The target was a DUF1508 domain-containing protein from the Rhizobium/Agrobacterium group.

Target sequence: MSSLSGYETHEGLSVRVEIFQIAGTDHWWLEVIDTNGRLTRWDAPFASEKDAYLEFCATVVIEGMREFTQ

Starting nanobody, numbered sequentially along the chain: QVQLQESGGGLVQAGGSLRLSCAASGNLDGDNLMGWYRQAPGKERELVASITNGGSISYADSVKGRFTISRDNAKNTVYLQMNSLKPEDTAVYYCAAIILDDDDDSGSRLGYNGYWGQGTQVTVSS

Structure prediction before any mutation:
């Protein structure tokens, strides 16, 4: 689990950000879990934990937190 | 500060191609993502494609196999090659950049800043 994982609160909404490696790989994965347990998962890995975090940040800034809670 | 300038939008018939460009000016020395997002009338803004300076790429399912994002890190310019265009691709396409703060990276949560262009219209006629 990356130290970039954690709770993020934006626009009055909270989600859990999970950034992790699968054992035996150098690939990083991004999942976001809202307060109701809705899971948003990216289908492709990232080259680094920072790349995964960048994708989360981009989603928040550009599309908004509602992308995770629908 | 970072400024983004899009170019390459326009009107094209279904099945055609367009190539969008987005040049960033300012400091992008830190870890960053540049990408394309689109918004059609009456719809919410959605990811089209993104690429990091580290080479990680994401595509929306609706554009996989038709659109290709690429990046010239030396010029801080991102490109979107759009092939096999469909009327449902009609939208304003926005370039965006997300830049992480440049500090001592210890794996702690980092601050970030986001920037956008003003958008370029892509219209695909049937």
């Amino acid at each position: 689990m990356s130290s970039l994982s954690g709770y993020e609160t934006h626009e009055g909404l909270s989600v859990r950000v999970e950034i992790f490696q699968i054992a035996g790989t150098d690939h990083w994965w991004l999942e976001v879990i809202d307060t109701n347990g809705r899971l948003t998962r990216w289908d492709a890995p990232f080259a680094s934990e920072k790349d995964a975090y960048l994708e989360f940040c981009a989603t928040v800034v550009i599309e908004g937190m509602r992308e995770f809670t629908q | 500060q970072v400024q983004l300038q899009e170019s390459g939008g326009g009107l094209v018939q279904a099945g055609g191609s367009l190539r969008l460009s987005c040049a960033a000016s300012g400091n992008l020395d830190g870890d960053n993502l540049m990408g394309w997002y689109r918004q059609a009338p009456g719809k919410e803004r959605e990811l089209v494609a993104s690429i990091t300076n580290g080479g990680s790429i994401s595509y929306a399912d609706s554009v996989k196999g038709r659109f290709t994002i690429s990046r010239d890190n030396a010029k801080n310019t991102v490109y979107l090659q759009m092939n096999s265009l469909k009327p449902e691709d009609t939208a304003v396409y926005y370039c965006a950049a997300i830049i992480l703060d440049d500090d001592d990276d210890s794996g702690s949560r980092l601050g970030y800043n986001g920037y956008w262009g003003q958008g370029t219209q892509v219209t695909v006629s049937s």

All structures and binding effects described here were predicted by a model, and none was measured.

## Variant 1: Arg109Pro

In the binder's CDR3, Arg109 formed a salt bridge with target Glu8 and hydrogen bonds to the backbone of target Leu4 and Ser5. With Arg109Pro, predicted affinity diminished relative to the parent, the best design so far. Proline made no lasting contact, and its rigid ring may have constrained the loop unfavorably in this pose.

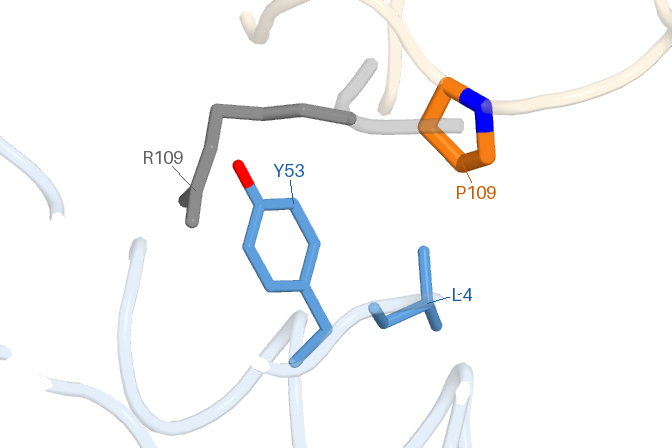
Arg109Pro near target Leu4 and Tyr53, with the old binder overlaid on the new pose (old side chain gray, new orange, target blue). Throughout, dashed lines are the polar contacts of just the one model drawn; the text goes by what most predictions agree on, which may be fewer bonds.

## Variant 2: Thr52Tyr, Arg109Lys

Binder Thr52, in CDR2, hydrogen-bonded to target Asp51, while Arg109 paired with target Glu8. Thr52Tyr with Arg109Lys was predicted to be strongly affinity-lowering. The model could not place this binder reliably, so crowding by the tyrosine was only a possibility.

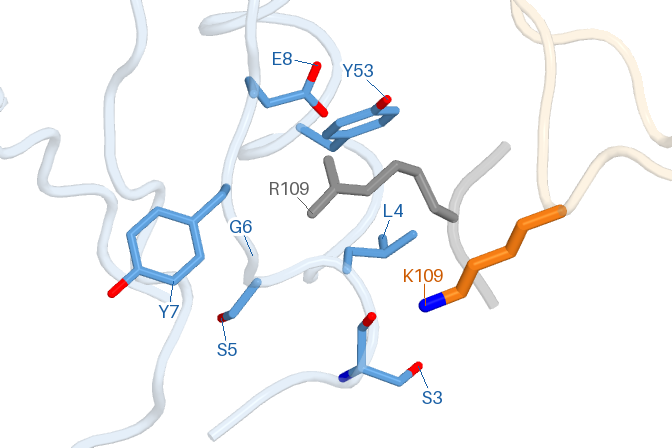
Arg109Lys near target Leu4, Ser5 and Glu8, with the variant overlaid on the parent's pose.

## Variant 3: Gly107Tyr, Arg109Thr, Leu110Lys

In CDR3, Gly107 had no regular partner, Arg109 reached target Glu8, and the Leu110 backbone bonded to target Tyr53. The three swaps were computed to destabilize the complex. Tyr107 and Thr109 only grazed target Ser3 and Leu4, respectively. Lys110 kept the backbone bond and added another to target Leu4, so the contacts left the decline unexplained.

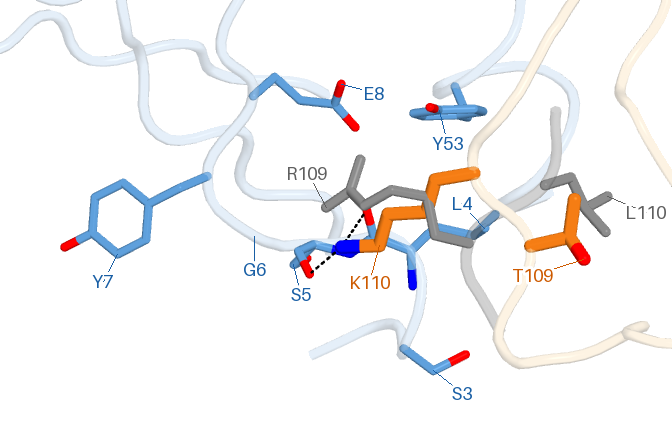
Leu110Lys and Arg109Thr near target Leu4, Glu8 and Tyr53.

## Variant 4: Arg109Lys

This swap alone kept the positive charge that faced target Glu8. The model expected binding to hold roughly steady. Lysine made no persistent contact, suggesting that the arginine's bonds were dispensable and that Thr52Tyr had been the likelier problem in variant 2.

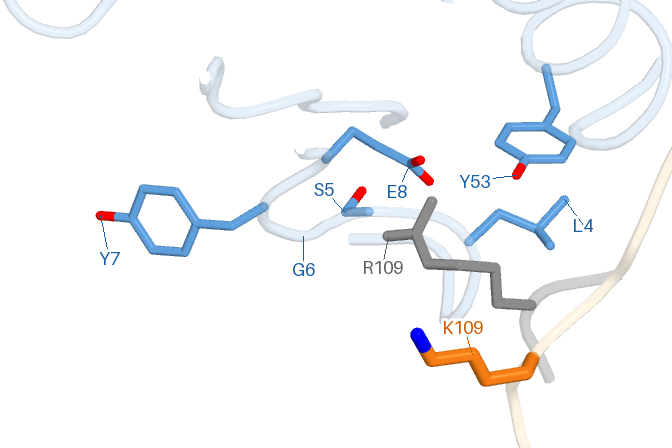
Arg109Lys beside target Leu4, Ser5 and Glu8.

## Variant 5: Ile98Leu, Gly107Leu

In CDR3, Ile98 rested against Leu54, Ala58 and Val61 on a target helix, while Gly107 was free. Under Ile98Leu and Gly107Leu, predicted affinity moved downward. The pose was uncertain, and either altered branching at 98 or lost flexibility at 107 could have been responsible.

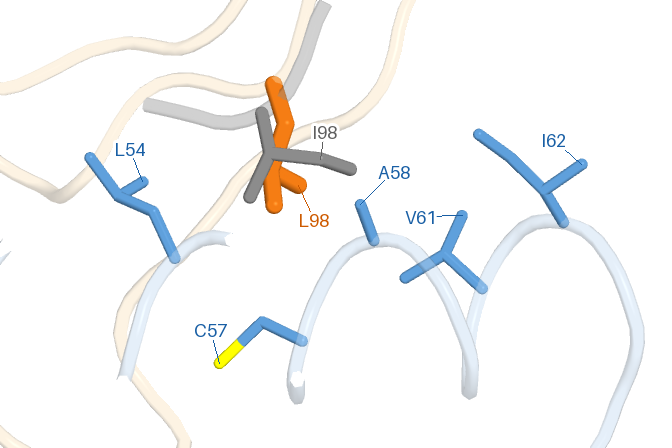
Ile98Leu against target Leu54, Ala58 and Val61.

## Variant 6: Ser50Asn, Ser56Thr, Tyr112Leu

In CDR2, Ser50 bonded to target Glu55, and Ser56 to target Asp51 and the Ala47 backbone. Tyr112, in CDR3, covered target Tyr53, Cys57 and Val61. With all three swapped, modelled association was disfavored relative to the parent. No dependable pose emerged to separate their effects.

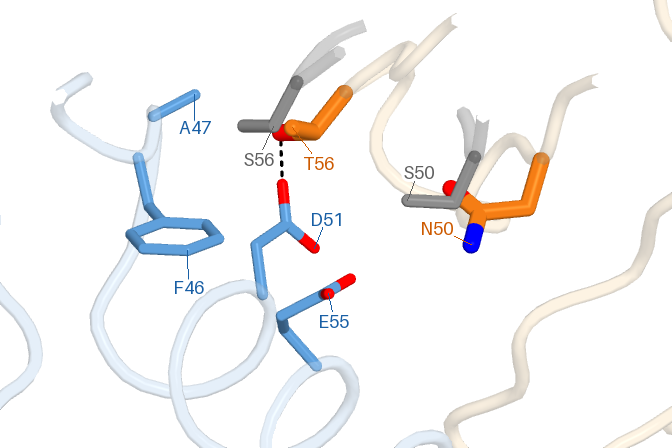
Ser56Thr and Ser50Asn near target Phe46, Ala47, Asp51 and Glu55.

## Variant 7: Ser58Thr

Binder Ser58, in CDR2, lightly brushed target Trp42, Phe46 and Glu55. With Ser58Thr, predicted affinity improved, and the variant became the parent. Threonine settled against target Glu55, probably because its extra methyl group filled a small gap while preserving the hydroxyl.

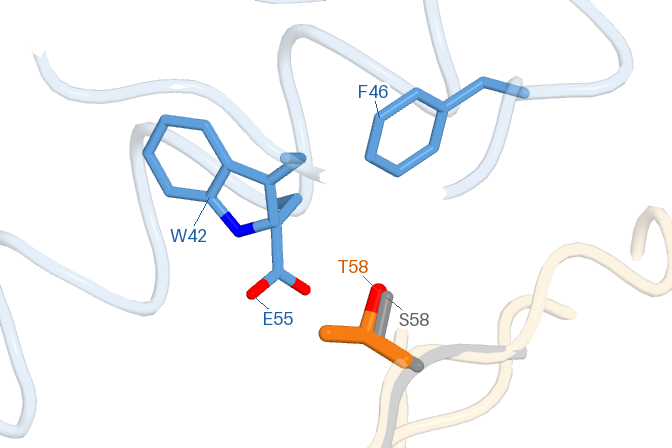
Ser58Thr beside target Trp42, Phe46 and Glu55.

## Variant 8: Arg109Pro, Gly114Ala

Binder Arg109 still paired with target Glu8, and Gly114, also in CDR3, had no steady partner. The two swaps were predicted to be affinity-lowering. Pro109 met target Leu4 and Tyr53, and Ala114 skimmed target Val61. However, binder Ala96 and Leu110 lost nonpolar contacts, hinting at a less well seated loop.

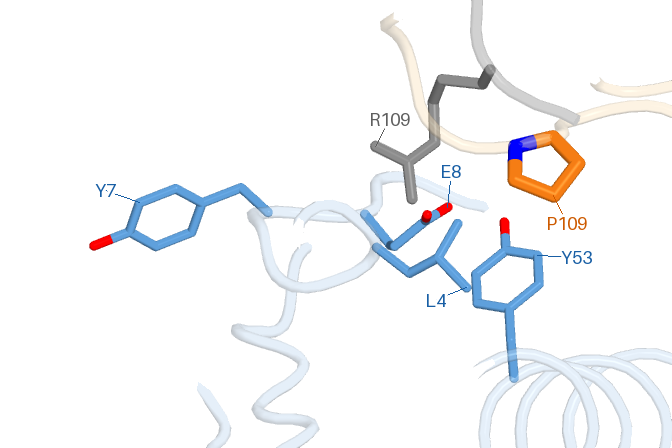
Arg109Pro near target Leu4, Glu8 and Tyr53.

## Variant 9: Ser108Thr, Arg109Pro, Tyr112Trp

In CDR3, Ser108 was unengaged, Arg109 paired with target Glu8, and Tyr112 lay on target Cys57 and Val61. The swaps destabilized the modelled complex. Trp112 additionally reached target His10 and Tyr53, Thr108 and Pro109 took over from Leu110 at target Leu4, and binder Asp103 paired with target Lys50. These wider contacts did not explain the result.

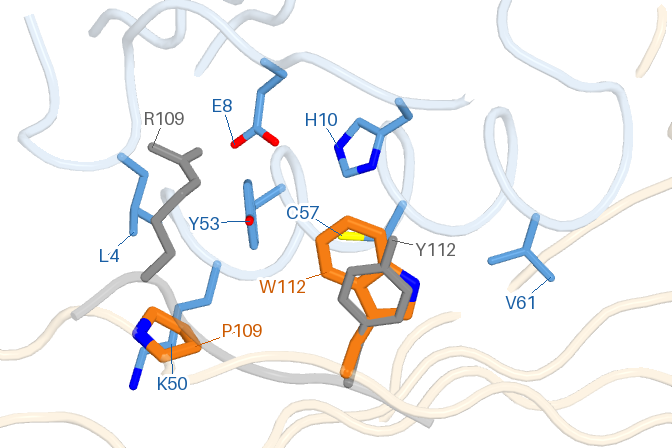
Tyr112Trp and Arg109Pro near target Leu4, His10, Tyr53, Cys57 and Val61.

## Variant 10: Thr58Lys

Binder Thr58 sat against target Glu55. For Thr58Lys, the model expected binding to fall. Lysine formed a salt bridge with that glutamate, but binder Ser50 lost its bond to it, and binder Leu47 its backbone bond to target Glu63. The long side chain apparently displaced more than it supplied.

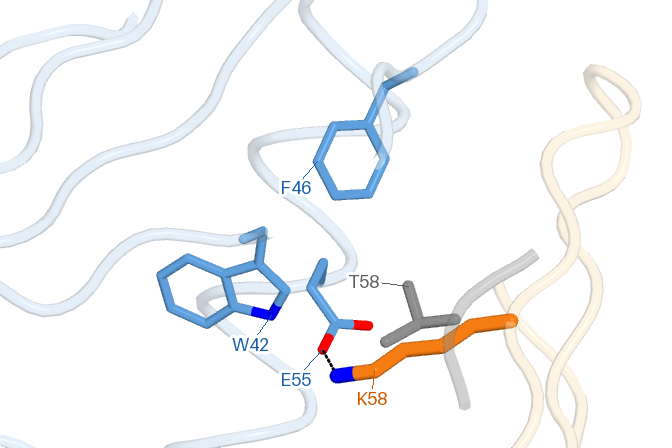
Thr58Lys beside target Trp42, Phe46 and Glu55.

## Variant 11: Asp31Ser

In CDR1, Asp31 made a salt bridge with target Lys50. Under Asp31Ser, predicted affinity scarcely moved, and the parent was kept. Serine still touched the lysine, so the charge pair probably contributed little, as is common where water competes.

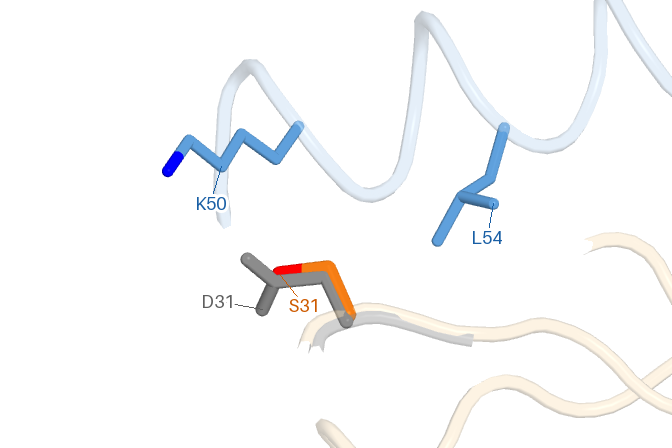
Asp31Ser near target Lys50 and Leu54.

## Variant 12: Leu33Tyr

Binder Leu33, in CDR1, nestled against target Leu54 and Ala58. With Leu33Tyr, predicted association was heavily disfavored. Tyrosine touched the same residues, but the binder lost polar links to target Glu55, Glu63 and Arg66. The larger ring may have wedged the surfaces apart.

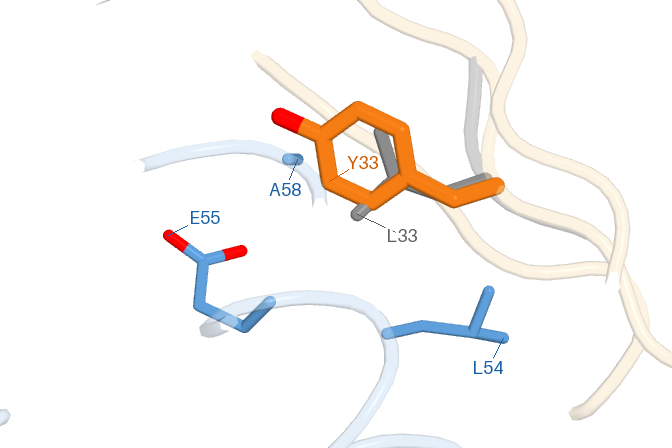
Leu33Tyr against target Leu54, Glu55 and Ala58.

## Variant 13: Asp31Phe, Gly54Lys, Leu100Met

Binder Asp31 paired with target Lys50, Gly54 in CDR2 bordered target Ala47 and Asp51, and Leu100 in CDR3 contacted target Lys50, Tyr53 and Leu54. After these swaps, computed affinity diminished sharply. Added bulk near the start of the target helix was a plausible cause, but no trustworthy pose was available to confirm it.

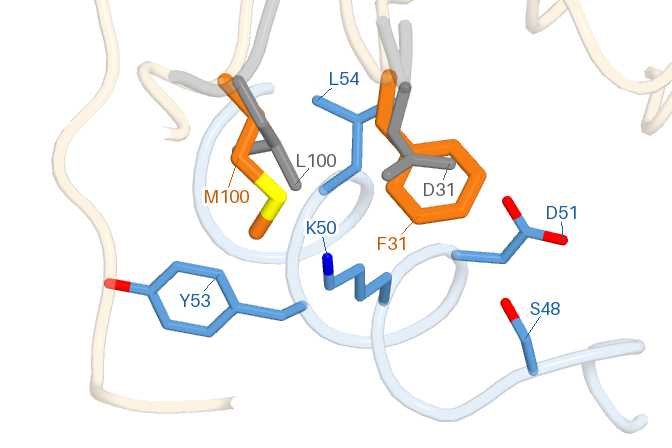
Leu100Met and Asp31Phe near target Lys50, Tyr53 and Leu54.

## Variant 14: Ser50Arg, Arg109Pro

Binder Ser50 hydrogen-bonded to target Glu55, and Arg109 paired with target Glu8. Ser50Arg with Arg109Pro was predicted to be affinity-enhancing, and both swaps were carried forward.

The pose shifted. Arg50 bridged target Glu55 and Glu63, bonded to target Thr59 and lay across target Ala58. Binder Tyr37 gained a bond to target Glu63, and Leu110 reached target His10 and Cys57, although framework Glu44 and Leu47 lost their polar links. Pro109 had no steady contact. Since proline had previously accompanied only declines, the arginine, long enough to span both acids, was the likelier contributor.

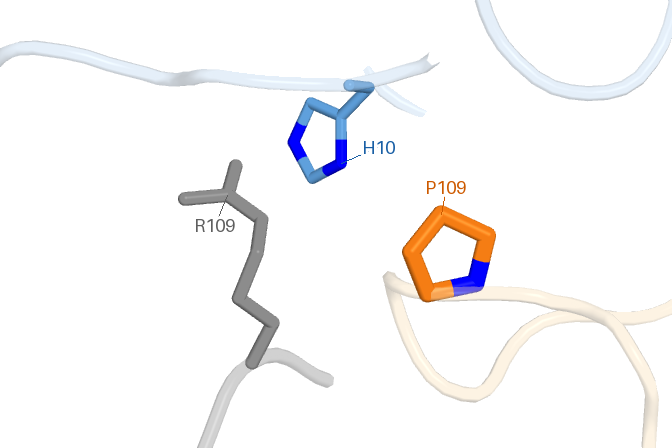
Arg109Pro near target His10, with the old binder overlaid on the new pose.

## Variant 15: Ile98Met, Ser108Thr, Gly114Ala

Binder Ile98 now contacted target Ala58, Val61 and Ile62, Ser108 was free, and Gly114 skimmed target Val61. The swaps were computed to stabilize the complex, and all three entered the parent. Met98 stretched across target Leu54, Cys57, Ala58 and Val61, Ala114 lightly met target Val61 and Ile62, and Thr108 stayed unengaged. Flexible methionine may have fitted this nonpolar face better, though its effect was not isolated.

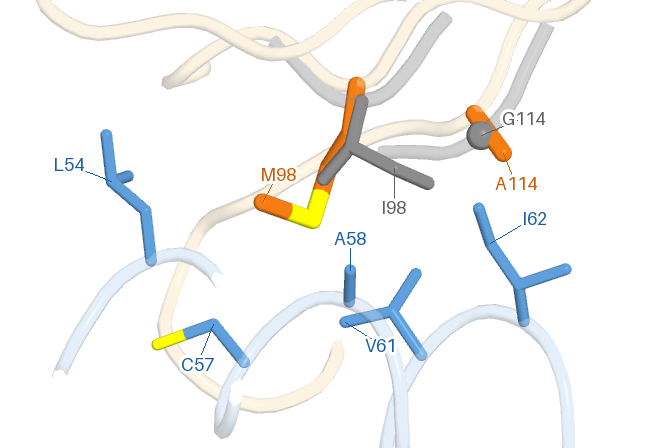
Ile98Met and Gly114Ala along target Leu54, Cys57, Ala58, Val61 and Ile62.

## Variant 16: Asp31Glu, Arg50Thr

Binder Asp31 paired with target Lys50, while Arg50 spanned target Glu55 and Glu63. For Asp31Glu with Arg50Thr, the model expected binding to fall steeply. Glu31 lost the salt bridge and approached the like-charged target Asp51, and Thr50 kept only a hydrogen bond to target Glu55. Both repulsion and lost attraction may have contributed.

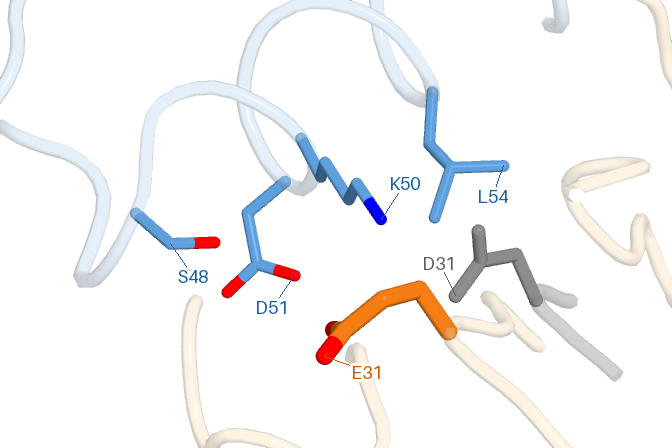
Asp31Glu near target Lys50, Asp51 and Leu54.

## Variant 17: Thr52His, Gly54Met, Met98Phe

Binder Thr52 bonded to target Asp51, Gly54 brushed the same residue, and Met98 covered the helix's nonpolar face. Under these swaps, predicted affinity moved far downward. His52 bonded to target Glu55 instead, Met54 leaned on target Asp51, and Phe98 retained methionine's partners. As in variants 2 and 13, enlargement at 52 or 54 may have crowded CDR2.

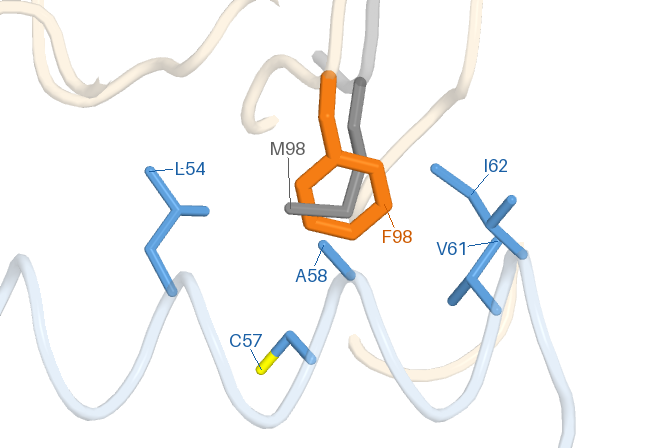
Met98Phe against target Leu54, Cys57, Ala58 and Val61.

## Variant 18: Asp31Ala, Asn53Gln, Ser56Thr

Binder Asp31 paired with target Lys50, Asn53 in CDR2 grazed target Leu54, and Ser56 bonded to target Ala47 and Asp51. With the three swaps, modelled association was greatly disfavored. Ala31 and Gln53 made only faint contacts, and Thr56 bonded to the target Pro45 backbone instead. Binder Thr52 also released target Asp51, suggesting that disruption of these CDR2 hydrogen bonds was costly.

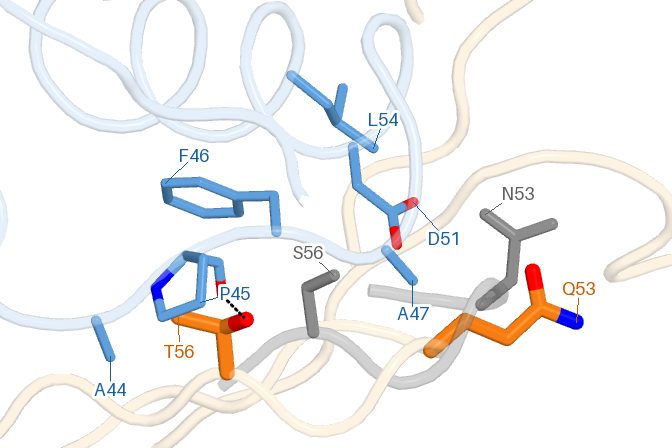
Ser56Thr and Asn53Gln near target Pro45, Phe46, Ala47, Asp51 and Leu54.

## Variant 19: Arg50Gly

Binder Arg50 engaged target Glu55, Ala58, Thr59 and Glu63. With Arg50Gly, predicted affinity diminished markedly. Glycine made no lasting contact, and binder Tyr37 and Thr58 lost their hydrogen bonds to the two glutamates. This single swap supported the inference that arginine organized the surrounding polar network.

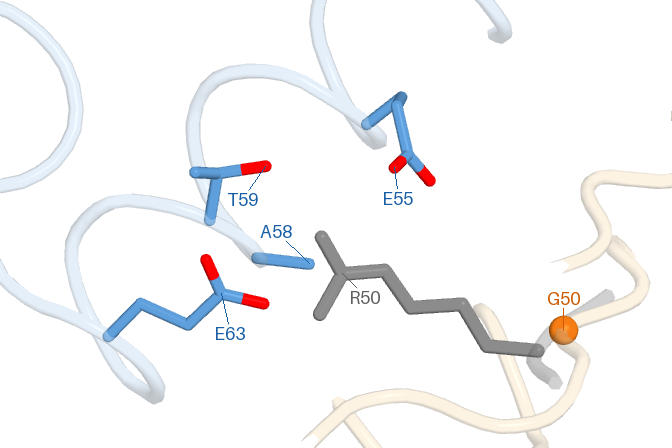
Arg50Gly opposite target Glu55, Ala58, Thr59 and Glu63.

## What the predictions favored

The best design was variant 15, carrying Ser50Arg, Ser58Thr, Ile98Met, Ser108Thr, Arg109Pro and Gly114Ala. Its interface was modelled confidently, and its predicted binding far exceeded that of the starting nanobody.

Final sequence: QVQLQESGGGLVQAGGSLRLSCAASGNLDGDNLMGWYRQAPGKERELVARITNGGSITYADSVKGRFTISRDNAKNTVYLQMNSLKPEDTAVYYCAAMILDDDDDSGTPLGYNAYWGQGTQVTVSS

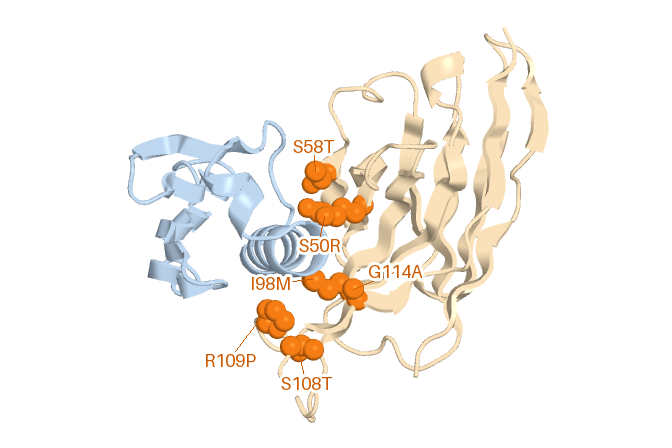
The final complex, with the target pale blue, the binder pale orange and the changed side chains as orange spheres.

The predictions favored a binder that served both the acidic and nonpolar sides of the target helix from Lys50 to Glu63. Target Glu55 and Glu63 were best met by arginine at binder position 50, flanked by the hydroxyls of Tyr37 and Thr58. Target Asp51 suited small hydrogen-bond donors, binder Thr52 and Ser56. The nonpolar stripe of target Leu54, Cys57, Ala58, Val61 and Ile62 took hydrophobic side chains: binder Leu33, Met98, Leu110, Tyr112 and Trp116.

The predictions argued against tyrosine at binder position 33, lysine at 58 and removal of Arg50. Larger residues at 52, 54 and 56 also fared poorly, though only in combination with other swaps. Salt bridges to target Glu8 and Lys50 appeared dispensable, and new contacts were a poor bargain when they displaced the polar network along the helix.